# Fitting an antibody to the sheet face of an HPr protein

This site asked a binder to cover exposed hydrophobic side chains on a β-sheet while accommodating the lysine, glutamate and arginines around them. Burying greasy surface is generally favorable, but burying a charge without a partner is costly. The target was an HPr family phosphocarrier protein from Niallia circulans, and the binder was an antibody Fv.

Target sequence: MSIYSSSRDKEERTRLIFKEFRINKSTGFARAAVELVRVSCKFNSVISLGYHGKTVNLNSHDSPDTILKVMILEIESESPFLISVHGMDEQNALNDITFRLRKFS

Starting design: VH: QVQLQETGGGLVQPGASMKLSCKASGFKINWYITYWVRQRPGQGLEWVAWINSMFNLIDYNDKVKGRATITRDTSSNTAYLQMSSLTSEDTAVYYCARGVSPMDYWGQGTTVTVSS VL: DIVLTQTPLTLPVSPGQRATISCRASQSVNDGYDDYLQWYQQKPGQPPKLLVYWASKLESGVPARFSGSGSGTDFTLTIHPVEPEDFATYFCQQNFTTQITFGGGTKLEIK

Co-folded model of the target and the binder:
Amino acid sequence: MSIYSSSRDKEERTRLIFKEFRINKSTGFARAAVELVRVSCKFNSVISLGYHGKTVNLNSHDSPDTILKVMILEIESESPFLISVHGMDEQNALNDITFRLRKFS
Amino acid sequence: QVQLQETGGGLVQPGASMKLSCKASGFKINWYITYWVRQRPGQGLEWVAWINSMFNLIDYNDKVKGRATITRDTSSNTAYLQMSSLTSEDTAVYYCARGVSPMDYWGQGTTVTVSS
Amino acid sequence: DIVLTQTPLTLPVSPGQRATISCRASQSVNDGYDDYLQWYQQKPGQPPKLLVYWASKLESGVPARFSGSGSGTDFTLTIHPVEPEDFATYFCQQNFTTQITFGGGTKLEIK
């Protein structure tokens, strides 16, 4: 799911603020978490993962700690989680994240 | 078992306010996006508002923006829709629904009737 | 706002036949990867029930006789074969934008 917000320029295009993802159990969430954190660090936008009322900032500068925080969420196979992206390069970030995570679905 | 129960409907006068409740059981409301959708008698579905408790994001249908407020209380596992300056155009069945993707579970609805 | 136009408004069919319901969006609901178009069923006196999400993905527990297809602006819900319990009103819905909209509905009636 993708939801766009038109918060600042009502006559302009709406923009994406979060998107749903799911990971297949057979591909293993650990690989997905590593890839997600690595790709998130390539962008200046604030990127956060949300699952069951908890959030993790994915592009903090401490990647090993961030990967552990994502793994502690214990996201279940085929259970949806959200990624929120906000910033100047948000569309590029979400596109690259979507591209990278498709191989784990 | 997942359930959503709307309450707070009834007869209200034009210009009055209302506050609807959506009590969730079988899941935590802060795990999902909560939606309010209404349906006028014999008509289609109209989205009213949503709240994403994970990222603290809210949006409203432009038709109700400025007179609608969506909130939640995680301790009671309940979401709320408050609307002011009601008119006959607000007469409808009000549903709450949840989802992370599309609205996968809906309550049974509560009826609001705005009459002179 | 993205306007969703459903056709027909009323669709008479006999049990066992194929029903085809159309939804046309006033602009694309595709983000380059996914189509943000859902289908719901509503029976009288009941809330809507999700059938299909992202244009073609069948919700868990929904019978395989339901299927969704299309992309961009043109979408179709197909029921084959139609069963007696399928006579209801069907709505499409988009969440490509934060201003969520529904189609006007299609009433599937016994012929």

Residues are numbered sequentially along each chain, and the binder's are marked heavy or light. Every structure and effect on binding described here was computed, not measured.

## The helix and the charged strand

Trial 1 made heavy I33L and light Y33R/Y53H. Heavy I33 rested on target F18, and light Y53 grazed target R22. Light Y33 lay along the target's helix at N95, T98 and R102, hydrogen bonding to the N95 backbone. The variant ranked far worse than the start and could not be placed reliably on the target. An arginine near target R102 may have been repelled, though no edit was isolated.

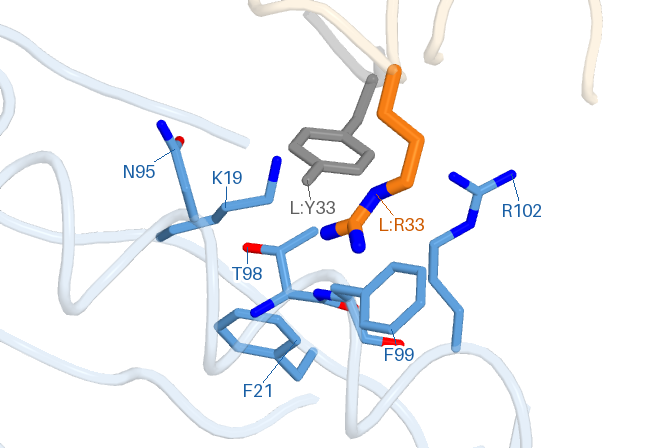
Light Y33R, overlaid on the starting pose near target N95, T98 and R102, with the old side chain gray, the new one orange and target residues blue. Each close-up shows one of several predicted models, with close polar atoms joined by dashes; only those that persist from model to model count as bonds in the text.

Trial 2 combined heavy Y35S with light Y33K/N95T. Besides the helix contact of light Y33, this involved the target's N-terminus, where heavy Y35 brushed M1 and I3 and light N95 leaned on M1. The predicted loss was large, and the binding geometry was uncertain. Removing aromatic rings from both chains plausibly took away too much contact surface.

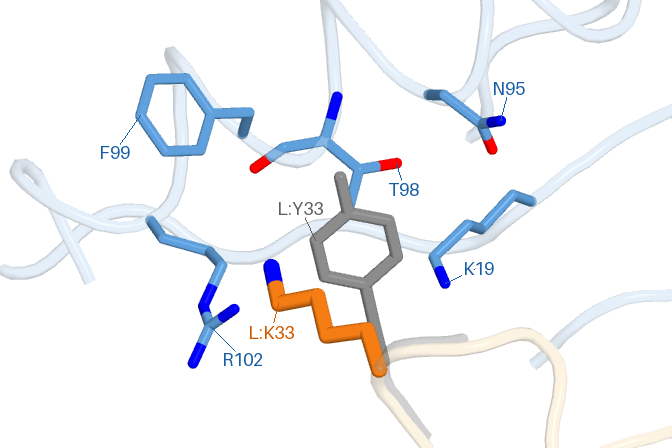
Light Y33K, overlaid on the starting pose near target N95, T98 and R102.

In trial 3, heavy W31F joined light Y33D/N95R. Heavy W31 sat against target H52 and hydrogen bonded to its backbone, while the light residues met the helix and M1 as before. This too ranked far worse, with no dependable model of the complex. Both charges had now fared badly at light 33, suggesting that the missing ring mattered more than repulsion, although other edits were always present.

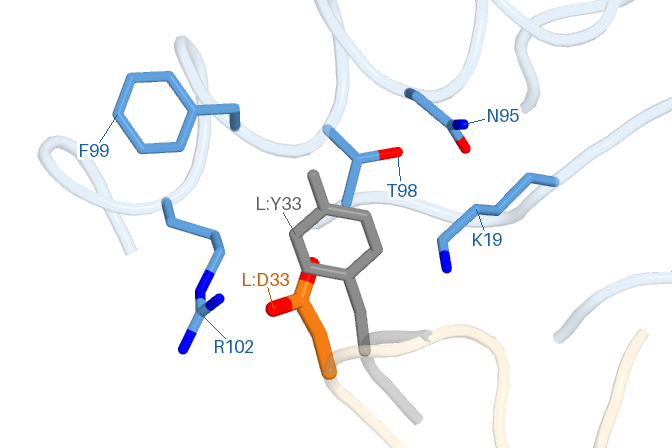
Light Y33D, overlaid on the starting pose near target N95, T98 and R102.

Trial 4, light D31E/D34S, changed the aspartates that formed salt bridges with target K19. It was predicted to diminish binding sharply, and the model settled on no clear arrangement. Serine removed a charge and glutamate pushed another outward, so the lysine probably lost a well-fitted acidic partner.

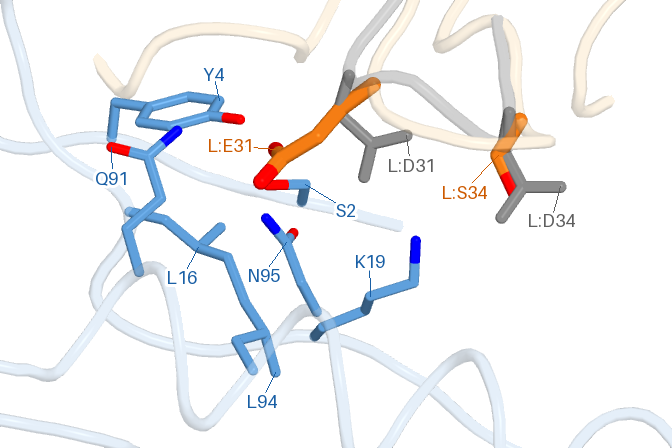
Light D31E/D34S, overlaid on the starting pose around target K19.

## The sheet face and the N-terminus

Trial 5 tested heavy N52D/L57S/S101P. Heavy N52 skimmed target F18 and L82, heavy L57 covered target I17 and F18, and heavy S101 hydrogen bonded to target E20 through both backbone and side chain. The variant ranked far worse, again without a trustworthy placement. Proline can donate neither hydrogen bond, and a new charge beside hydrophobic residues may have added to the cost.

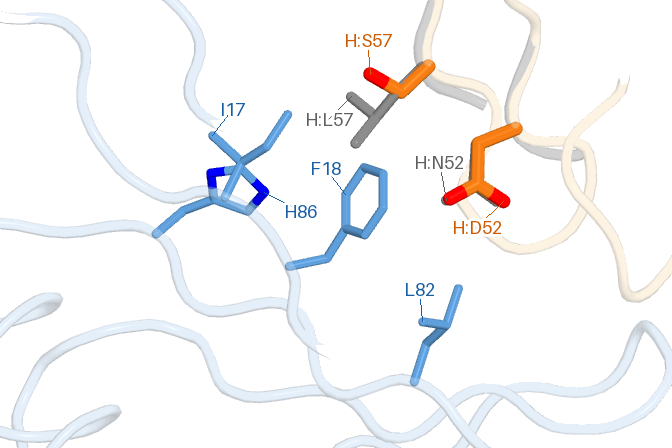
Heavy N52D/L57S, overlaid on the starting pose near target I17, F18 and L82.

Trial 6 introduced heavy I33F and light Y53W/F96Y. The old residues lay on target F18, grazed R22 and brushed S2, respectively. The result was a predicted gain, and this became the best design so far. Heavy F33 reached target L82, light W53 settled against target R22, and light Y96 lightly met target M1, S2 and I3. Larger rings likely filled space better, and tryptophan offers a broad face to arginine, but the credit could not be divided.

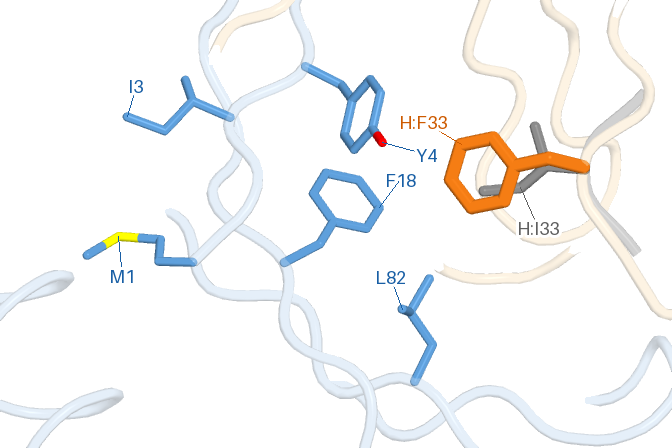
Heavy I33F beside target Y4, F18 and L82.

Trial 7 applied heavy W31F/F33P to this new design, altering the residues that met target H52 and L82. A large predicted loss followed. Heavy F31 still touched H52 but could not hydrogen bond to its backbone, and heavy P33 made no lasting contact. Heavy S101 also lost its backbone bond to target E20, so proline may have disturbed more than its own position.

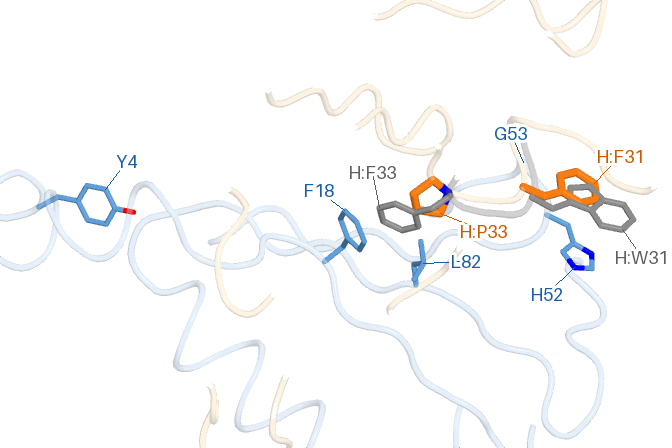
Heavy W31F/F33P near target F18, H52 and L82.

Trial 8 made light Y36F/Q99P. Light Y36 lay against target M1 and S2 and hydrogen bonded to their backbone and to K19, whereas light Q99 had no consistent target contact. The pair was predicted to boost binding and was carried forward. Light F36 nestled against M1, S2 and K19 without those bonds, and light P99 stayed clear of the target. The hydroxyl's bonds may not have repaid the cost of stripping away its water, or proline may have stiffened the loop.

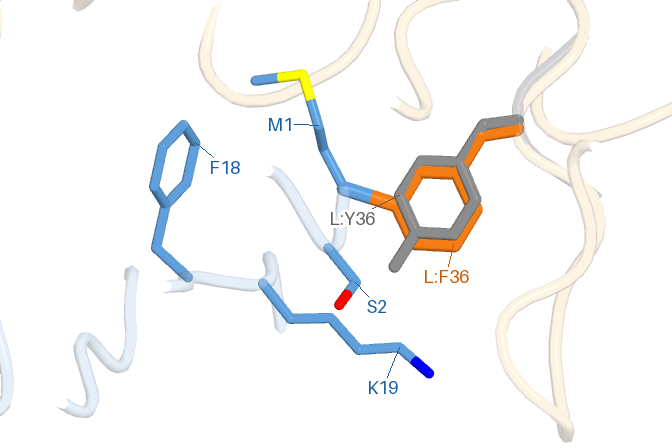
Light Y36F beside target M1, S2 and K19.

In trial 9, heavy L57A/P102V changed a leucine lying on target S5, L16 and F18 and a proline grazing target E20. The variant ranked better and became the best design so far. Heavy A57 only skimmed the target, and heavy V102 remained at the fringe of E20. Elsewhere, heavy F55 gained contact with target F18, and heavy S101 gained a side-chain hydrogen bond to E20. The edits perhaps let their neighbors seat better, since their own contacts did not explain the gain.

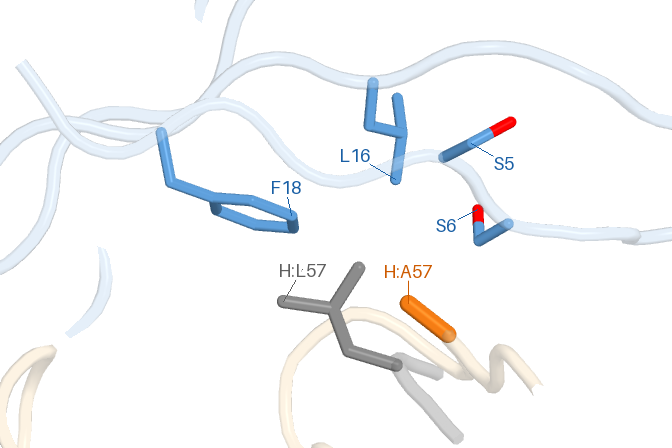
Heavy L57A near target S5, L16 and F18.

## The hairpin and the region around E20

Trial 10 combined heavy F55M with light W54K/T97V. Heavy F55 spread across target F18, S48, G50, T55, L82 and S84, light W54 covered target K19 and E20, and light T97 brushed target I3. The variant ranked far worse than the best design so far. Heavy M55 reached much of the same patch, light K54 merely grazed target M1, and light V97 remained peripheral. Heavy W31 and M54 lost contacts along the target's G50–H52 stretch. A flat ring probably braced this hairpin better than methionine, though lysine near target K19 could also have hurt.

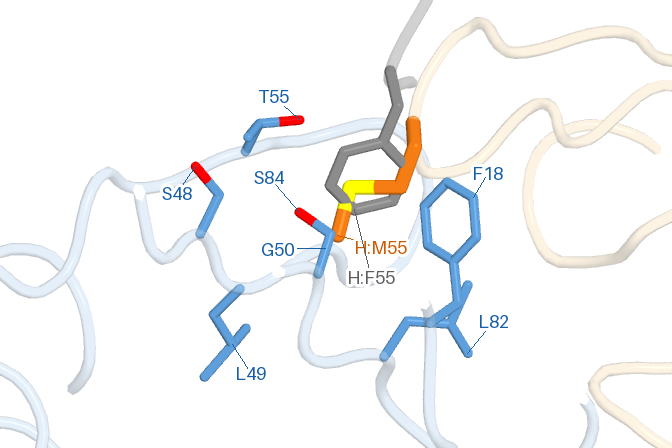
Heavy F55M over target F18, G50, L82 and S84.

Trial 11 made heavy W31Q/M54T and light N95M. Heavy W31 held target H52, heavy M54 lay along target G50, Y51 and G53, and light N95 by now hydrogen bonded to target S2 and Y4. The predicted loss was large. Heavy Q31 touched H52 without the backbone bond, heavy T54 traded the Y51 contact for a bond to the G53 backbone, and light M95 rested on target M1. The new bond apparently did not make up for the lost surface and polar contacts.

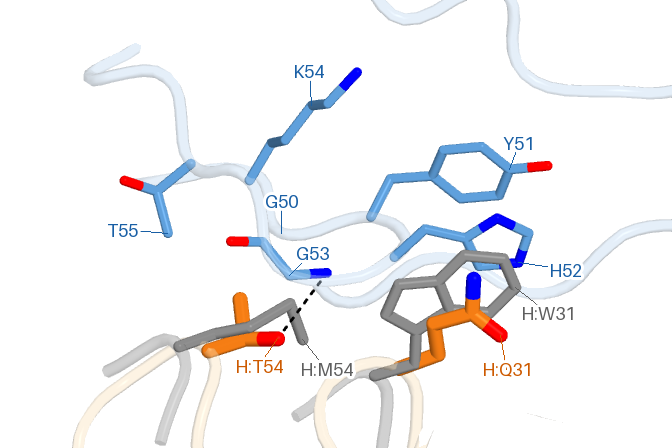
Heavy W31Q/M54T along target G50, Y51, H52 and G53.

Trial 12 paired heavy S101D with light F36V. The serine hydrogen bonded to target Y4 and E20, and the phenylalanine covered target M1, S2 and K19. Together the edits were predicted to diminish binding greatly. Heavy D101 bonded to Y4 and kept the backbone link to E20 but lost the side-chain one, while light V36 reached only M1. Repulsion between carboxylates and a gap left by the ring were both likely costs.

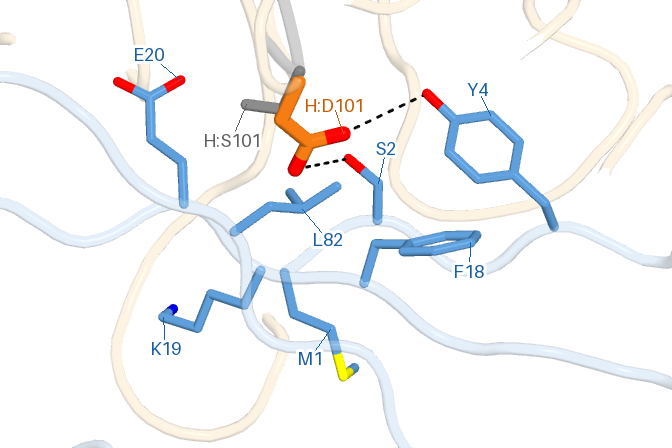
Heavy S101D near target Y4 and E20.

## The N-terminal strand and K19

Trial 13 tested heavy Y35W and light T98L, replacing a tyrosine hydrogen bonded to target Y4 and a threonine resting on target S5. The ranking was essentially unchanged, and the edits were not kept. Heavy W35 had no persistent target contact, while light L98 lay against Y4. Either the old contacts mattered little or the new hydrophobic one offset their loss.

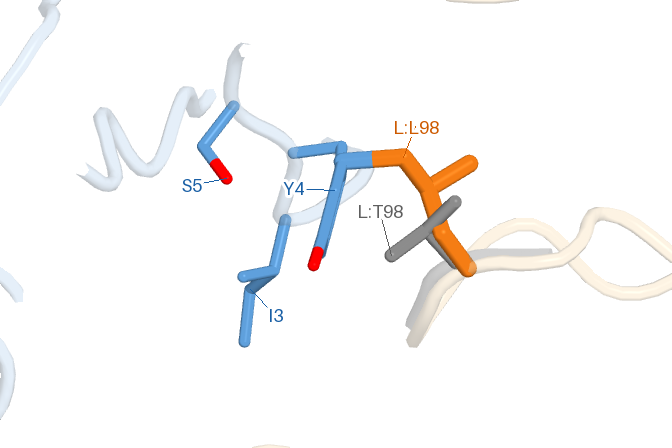
Light T98L beside target Y4 and S5.

Trial 14 made heavy F33L and light F36S. The heavy ring contacted target Y4, F18 and L82, and the light ring contacted target M1, S2 and K19. The variant ranked worse. Heavy L33 retained only F18, and light S36 just skimmed M1 and S2. Smaller side chains presumably left these surfaces less well covered.

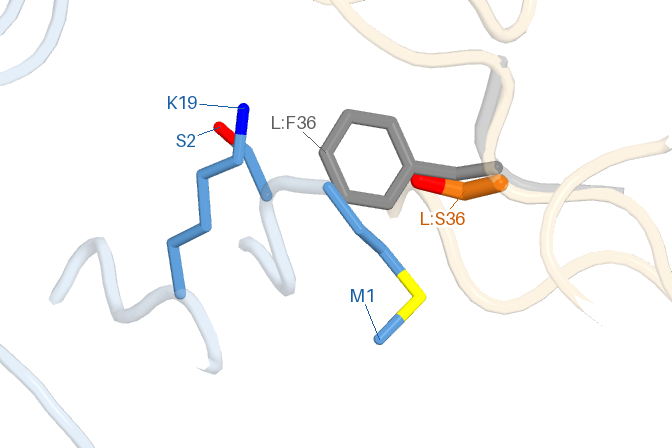
Light F36S near target M1, S2 and K19.

Trial 15, light W54E/Y96F, changed the tryptophan over target K19 and E20 and the tyrosine brushing target M1, S2 and I3. Predicted binding stayed about level, and the best design so far stood. Light E54 made no stable contact, and light F96 formed a backbone-to-backbone hydrogen bond with M1. Unless the edits canceled, the tryptophan was dispensable, making its removal alone a less likely explanation for trial 10.

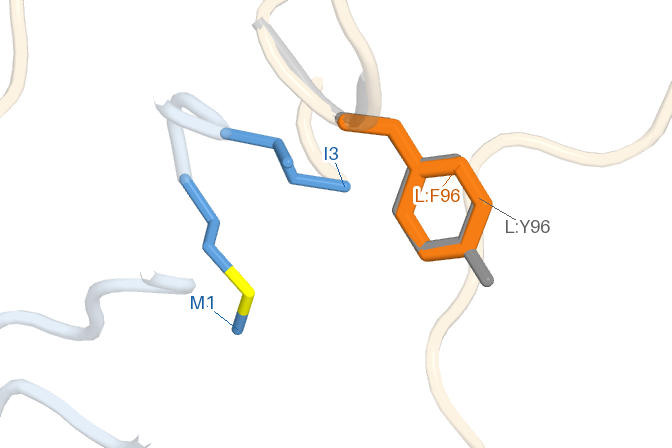
Light Y96F beside target M1 and I3.

Trial 16 combined heavy I58Y with light D34R/F36N. Heavy I58 grazed target S5, S6 and S7, light D34 formed a salt bridge with target K19, and light F36 covered target M1, S2 and K19. The variant ranked far worse, and its position on the target could not be established. Reversing a charge beside K19 while removing the adjacent ring probably undermined that part of the interface.

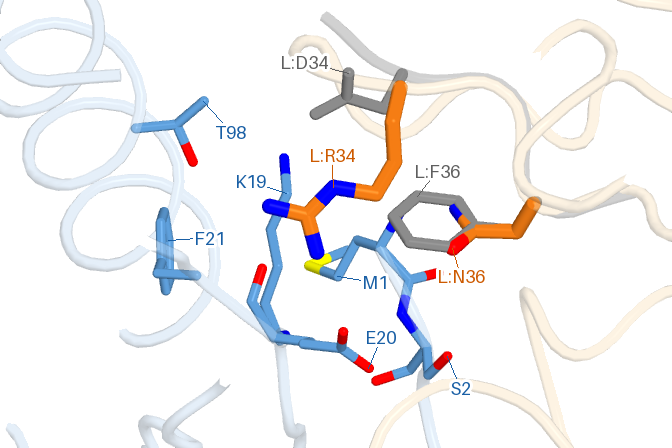
Light D34R/F36N, overlaid on the earlier design's pose near target M1, S2 and K19.

## The interface as a whole

The overall best was the design from trial 9, carrying heavy I33F/L57A/P102V and light Y36F/Y53W/F96Y/Q99P. It ranked far better than the start, and its interface was predicted with confidence.

Final design: VH: QVQLQETGGGLVQPGASMKLSCKASGFKINWYFTYWVRQRPGQGLEWVAWINSMFNAIDYNDKVKGRATITRDTSSNTAYLQMSSLTSEDTAVYYCARGVSVMDYWGQGTTVTVSS VL: DIVLTQTPLTLPVSPGQRATISCRASQSVNDGYDDFLQWYQQKPGQPPKLLVWWASKLESGVPARFSGSGSGTDFTLTIHPVEPEDFATYFCQQNYTTPITFGGGTKLEIK

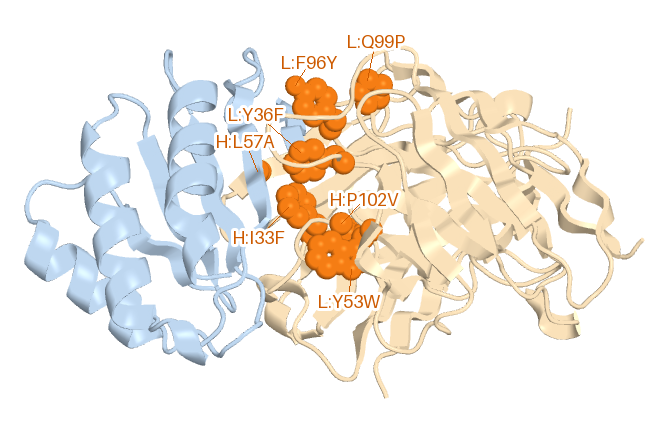
The final complex, with the target pale blue, the binder pale orange and side chains that differ from the start as orange spheres.

Because every trial changed several residues, preferences at single positions remained inferences. The predictions favored phenylalanines at heavy 33 and 55 over the target's F18–L82 patch, with heavy W31 and M54 holding the neighboring hairpin. They favored a neutral hydrogen-bond donor, heavy S101, at target E20, and the aspartates light D31 and D34 at target K19. Rings suited the surrounding surfaces: light Y33 on the helix, light F36 between the N-terminus and K19, and light W53 against target R22. Heavy 35 and light 54, 96 and 98 appeared more tolerant, and a small alanine was acceptable at heavy 57.

The predictions argued against shrinking the rings at heavy 31 and 33 or light 36, charging light 33, removing or reversing the charge at light 34, and putting an acid or proline at heavy 101.